# Nanobody variants against a Deinococcus PemK/MazF toxin

The target was a type II toxin-antitoxin system PemK/MazF family toxin from Deinococcus: MTRGKAYPRGAVVLVDLDPSTGSEQGRKRPCIVLSDMKTVRTSGSRPLYFIVPLTTANKLTGPLAPQLKARPGGLPADSTALIMHARAIDPARIVRQWGTVDAQDVATLQAALRVLAEG

Starting nanobody and initial reference, numbered sequentially along the chain: QVQLVESGGGLVQPGGSLRLSCAASGFIDRIDVMAWFRQAPGKEREGVSWLLIFFGKTTYVDSVKDRFTISRHNANNTVYLQMNMLKPEDTAIYYCAASTSLRGYRGPSNYTYWGQGTQVTVSS

In silico complex, binder last:
Amino acid sequence: MTRGKAYPRGAVVLVDLDPSTGSEQGRKRPCIVLSDMKTVRTSGSRPLYFIVPLTTANKLTGPLAPQLKARPGGLPADSTALIMHARAIDPARIVRQWGTVDAQDVATLQAALRVLAEG
Amino acid sequence: QVQLVESGGGLVQPGGSLRLSCAASGFIDRIDVMAWFRQAPGKEREGVSWLLIFFGKTTYVDSVKDRFTISRHNANNTVYLQMNMLKPEDTAIYYCAASTSLRGYRGPSNYTYWGQGTQVTVSS
Repeated sequence: MTRGKAYPRGAVVLVDLDPSTGSEQGRKRPCIVLSDMKTVRTSGSRPLYFIVPLTTANKLTGPLAPQLKARPGGLPADSTALIMHARAIDPARIVRQWGTVDAQDVATLQAALRVLAEG
Repeated sequence: QVQLVESGGGLVQPGGSLRLSCAASGFIDRIDVMAWFRQAPGKEREGVSWLLIFFGKTTYVDSVKDRFTISRHNANNTVYLQMNMLKPEDTAIYYCAASTSLRGYRGPSNYTYWGQGTQVTVSS
């Protein structure tokens, strides 16, 4: 049995979010992994990944729509993180990885999740 | 395998417009970037415009900024290059290209799939 790749916190990945939609762009989205494998692994089951979807197409701003800059080795394009759409996914839905964002970007996303949860 | 077929080239006067199309077929799920390159007689092939498929990011070589627009029609897997305010120096064979990687995507060596090319001639 071939184990899937491990995706660290900050990984920029392509995720297949809804294979039944019929639109390729509507099915697959860039996302950032925010889960740490040590904290999300469950006994007797495959770990789930917690991800935040990205978009370059909308003009949302504010504390739940952080803006992230493209960087070599990280995001390929300036993107908006859609904190309100953060979710857990099965790792089988992760198609590939393009890069990893830095610790500052992870902290920005974590702060936005705290706003969502607390505020 | 991915197949790319260009169309829409032709002869046009300076200041005119053309719209190039690139129809993609085959196993396109792995394509991360589609691009237009061009090659004038006696010159090296150069990048013109790039579209990062899943990010929707478009980029352009400086000489065509604000005149050319790359776009994609999701339903038929076709990429377009709208070319406005055409100049004699835009005369070239234009090639559609596709890559399964974003590493070094601006250069032609990153591209595995190429169309046959379509001639664009801008002549007074």

All structures and outcomes were computed predictions of the binding interface, not measurements.

## 1. I31Y and L102T

Predicted affinity fell with I31Y and L102T. In CDR3, L102 had rested against target P76 and W98, whereas threonine reached only P76, plausibly weakening a hydrophobic contact. In CDR1, Y31 lost isoleucine's marginal contact with target R96. Binder K57 also lost its hydrogen bond to the P76 backbone.

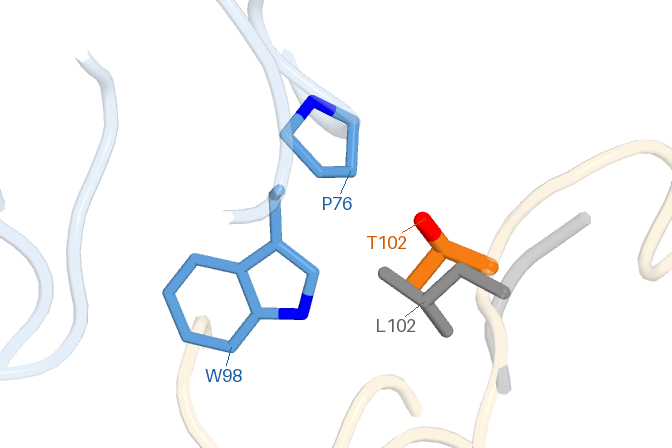
L102T near target P76 and W98, with the old side chain gray, the new one orange and target residues blue. These views use one predicted model apiece and draw its polar contacts as dashes; the discussion ignores those that don't recur across predictions.

## 2. D32Y and F55M

Combining D32Y with F55M lowered predicted affinity sharply, and the complex could not be modelled reliably. In CDR1, D32 had formed a salt bridge with target R96 and a hydrogen bond to W98. In CDR2, F55 had nestled among target P30, P76, A77 and W98. Losing either the charge or the ring could have been responsible.

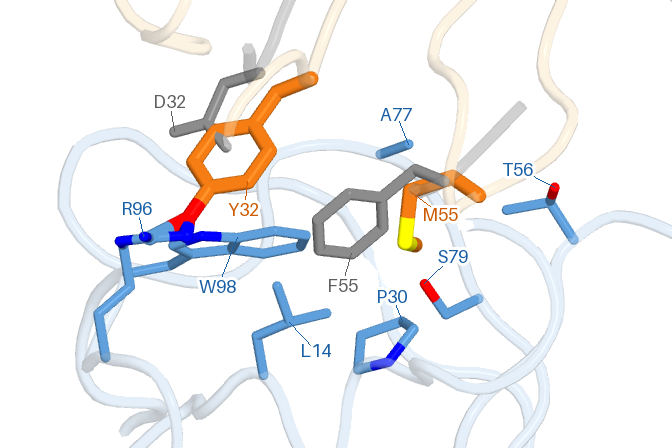
F55M and D32Y with target P30, A77, R96 and W98.

## 3. R30E, F54L, F55Y and G56A

The variant carrying R30E, F54L, F55Y and G56A showed a large fall in predicted affinity. It removed a positive charge near target R96 but also altered three consecutive CDR2 residues, including F54, which had contacted target L14, K28 and W98. With no dependable binding geometry, the cause remained unresolved.

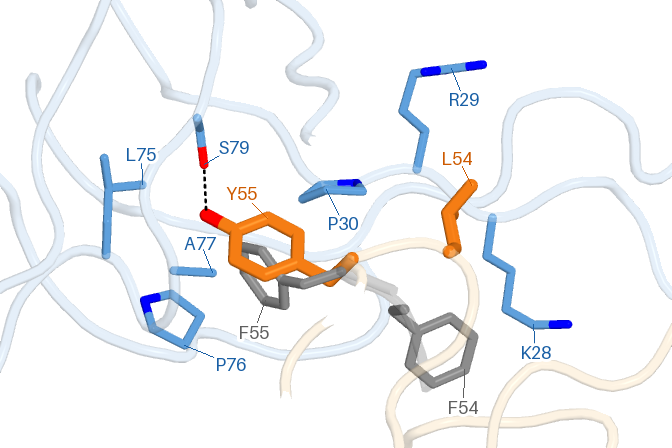
F55Y and F54L with target K28, P30, P76 and A77.

## 4. R30W and D32E

With R30W and D32E, predicted affinity dropped steeply. W30 found no stable partner, while E32 retained the salt bridge to target R96 and the hydrogen bond to W98. Binder K57 lost its bond to the target backbone, but the contacts did not explain so large a fall.

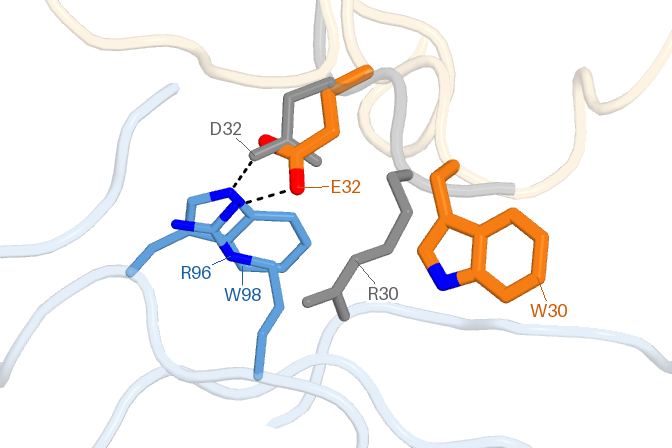
D32E and R30W beside target R96 and W98.

## 5. F54S and F55W

F54S together with F55W greatly reduced predicted affinity. Serine kept contact with target W98 but no longer reached L14 or K28. W55 added contacts with target V12 and T56 and a hydrogen bond to S79, while binder K57 lost its backbone bond. The bulkier ring apparently could not compensate for these losses, or was itself a poor fit.

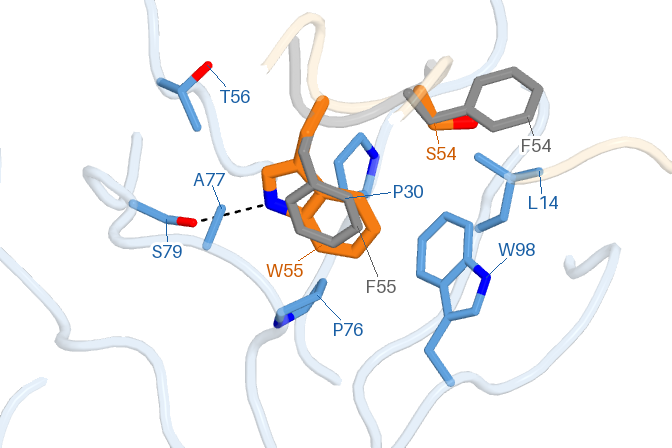
F55W and F54S with target L14, P30, S79 and W98.

## 6. F55M and K57W

Predicted affinity declined after F55M and K57W. Methionine preserved phenylalanine's partners, including the backbone hydrogen bond to target T56. In CDR2, W57 lay against target T56 and A77 but lacked lysine's bond to P76. A flexible methionine may have filled the site less well than a rigid ring, although neither edit was isolated.

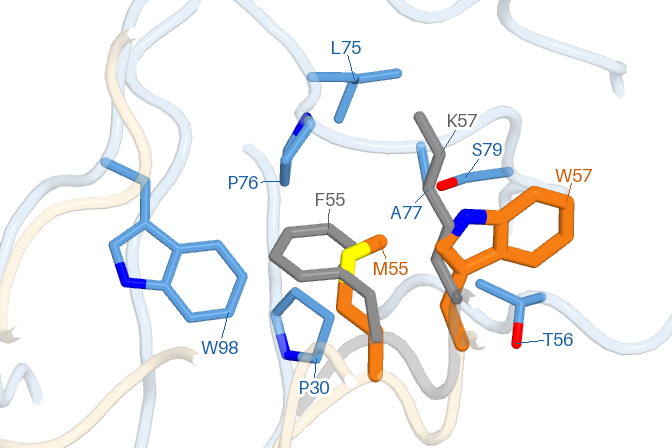
F55M and K57W with target P30, T56, P76 and A77.

## 7. R30S and F54Y

R30S and F54Y raised predicted affinity, and this variant became the reference. Serine removed the like-charge pairing with target R96, and neighbouring binder D29 gained a backbone hydrogen bond to that arginine. Y54 retained the contacts with target L14, K28 and W98 and added a hydrogen bond to Q25. Relieved repulsion, the new bonds or both could have contributed.

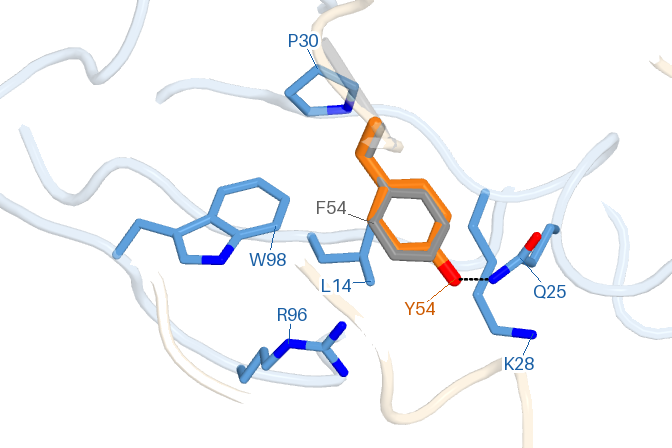
F54Y with target L14, Q25, K28 and W98.

## 8. D29S, I31V, F55Y and L102V

Predicted affinity fell far below the reference with D29S, I31V, F55Y and L102V. S29 kept the backbone bond to target R96 but lost the salt bridge to K28. Both valines largely preserved the earlier contacts. Y55 gained a hydrogen bond to target S79 but lost its backbone bond to T56, and binder K57 disengaged from P76 and A77, suggesting that the added hydroxyl may have displaced CDR2.

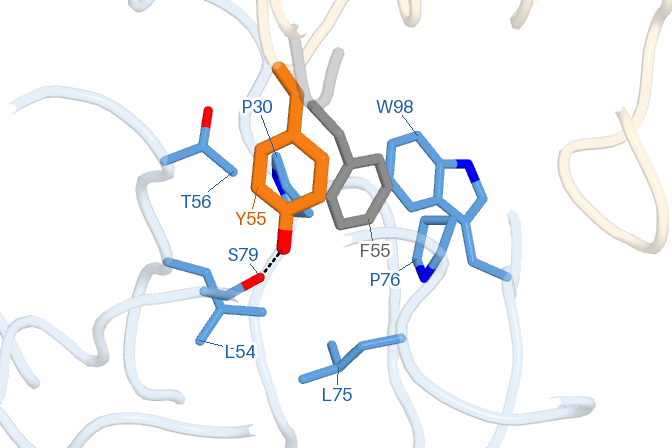
F55Y with target P30, T56, P76 and S79.

## 9. K57Y, G104R, P108E and T112G

Predicted affinity rose with K57Y, G104R, P108E and T112G, and all four were carried into the new reference. Y57 traded the hydrogen bond to target P76 for ring contacts with T56 and A77. Binder F55 shifted contact from A77 to T56, and D29 lost its salt bridge to target K28. The three CDR3 positions had no persistent target contact before or after. Better CDR2 packing was a plausible explanation, but indirect CDR3 effects could not be excluded.

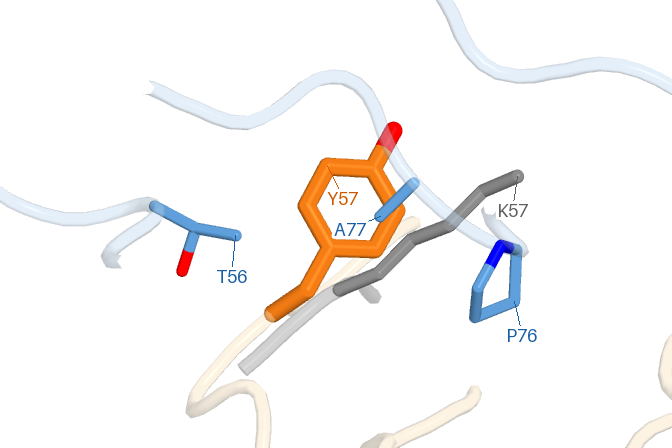
K57Y beside target T56, P76 and A77.

## 10. Y57H, T100E, R106K and G112A

Y57H, T100E, R106K and G112A left predicted affinity essentially unchanged, and the reference was retained. The smaller H57 ring touched target A77 but not T56, and the three CDR3 positions still had no lasting partners. The T56 contact of residue 57 thus appeared dispensable in this combination.

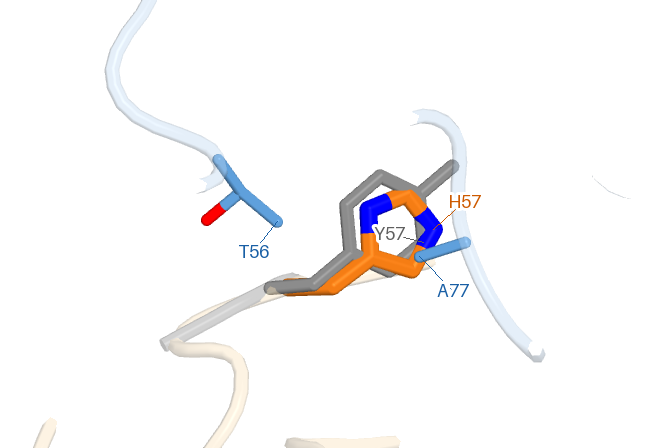
Y57H beside target T56 and A77.

## 11. D32S, L52Y, F55M and Y57F

A severe fall in predicted affinity followed D32S, L52Y, F55M and Y57F, and the model gave no trustworthy placement. The edits removed the charge facing target R96, enlarged the CDR2 leucine touching P76 and altered both rings beside T56. Their effects could not be separated.

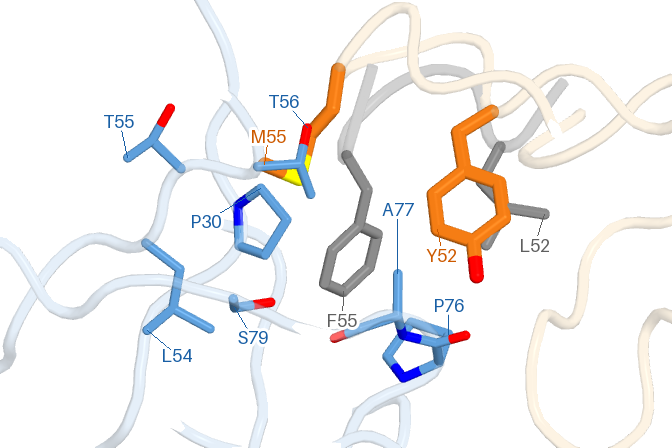
F55M and L52Y with target P30, T56, P76 and A77.

## 12. D29N, S30H, D32E and Y54G

D29N, S30H, D32E and Y54G cut predicted affinity substantially. The nanobody shifted, with G54 only grazing target L14 and W98, and N29 and H30 making no consistent contact. E32 kept its bonds to target R96 and W98. Binder Y105 gained a hydrogen bond to the P76 backbone, while F55 lost its bond to T56. Removing the ring at 54 may have left CDR2 unsupported.

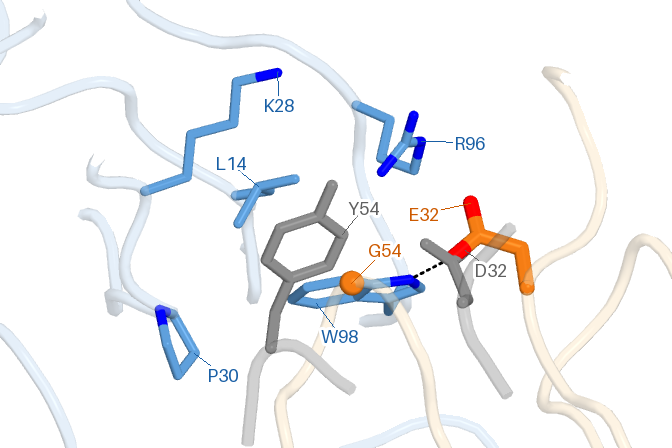
Y54G and D32E with target L14, K28, R96 and W98.

## 13. Y54W and Y57E

Predicted affinity decreased with Y54W and Y57E. Tryptophan met the same target residues as tyrosine (L14, K28 and W98), whereas E57 kept A77 but lost T56. Binder D29 regained its salt bridge to K28, and F55 its A77 contact. The contacts gave no clear cause, though a carboxylate beside nonpolar A77 may have been unfavourable.

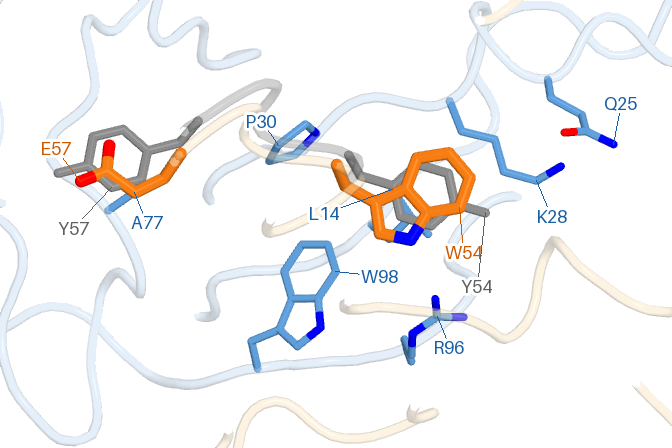
Y54W and Y57E with target L14, K28, A77 and W98.

## 14. D32S and Y57R

The pair D32S and Y57R produced a large drop in predicted affinity. Serine still hydrogen-bonded to target W98 but could not form the R96 salt bridge, a likely contributor to the fall. R57 touched only target A77, which binder F55 also regained, and the backbone bond to R96 passed from binder D29 to S30.

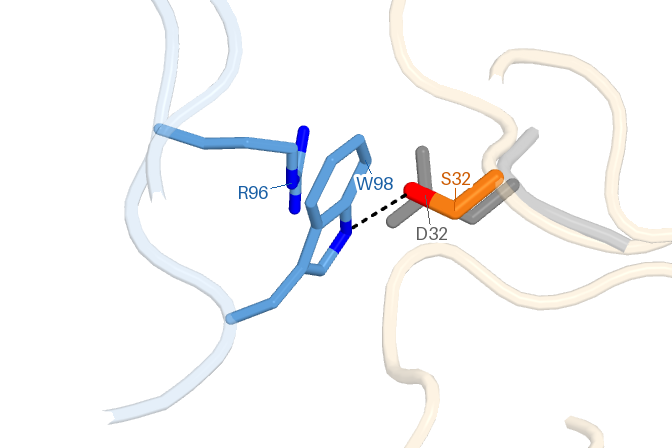
D32S beside target R96 and W98.

## 15. I31T, D32Q, Y54N and Y105F

With I31T, D32Q, Y54N and Y105F, predicted affinity fell heavily and the binding mode became uncertain. I31 and Y105 had only brushed the target, so the likelier causes were the lost charge opposite target R96 and the lost ring beside L14, K28 and W98.

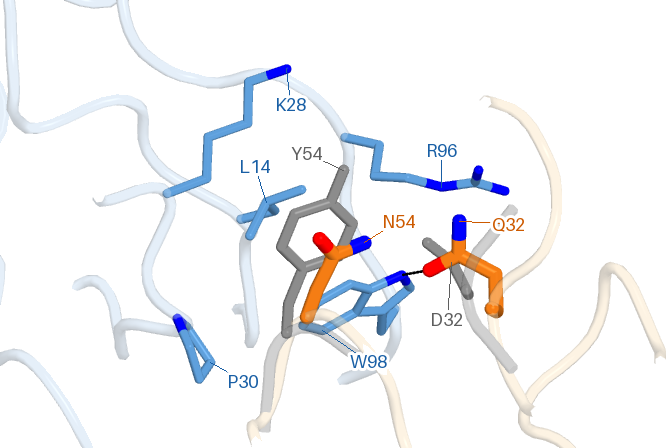
Y54N and D32Q with target L14, K28, R96 and W98.

## What the predictions favored

The best design was variant 9, carrying R30S, F54Y, K57Y, G104R, P108E and T112G. It had a confidently modelled interface and higher predicted affinity than the start.

Final sequence: QVQLVESGGGLVQPGGSLRLSCAASGFIDSIDVMAWFRQAPGKEREGVSWLLIYFGYTTYVDSVKDRFTISRHNANNTVYLQMNMLKPEDTAIYYCAASTSLRRYRGESNYGYWGQGTQVTVSS

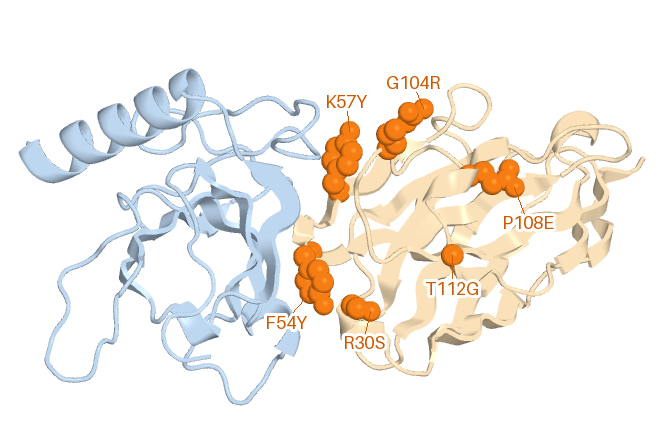
The final complex, with the target pale blue, the binder pale orange and side chains differing from the start as orange spheres.

The predictions favored a largely hydrophobic grip around target W98 and P76, supplied by binder L52, Y54, F55 and L102, with D32 bonding to target R96 and W98. Position 54 suited tyrosine or phenylalanine against target L14 and K28, and position 55 suited phenylalanine, with its backbone bonded to target T56. Tyrosine or histidine at 57 served beside target A77, as did a small, neutral serine at 30 near R96.

Because edits always came in combinations, these preferences were inferences. The predictions argued against replacing D32, even with glutamate, replacing F55, or shrinking residues 54 and 102, since every such variant lost predicted affinity. Extra contacts from bulkier rings at 55 did not rescue those designs, whereas several CDR3 positions away from the target tolerated change.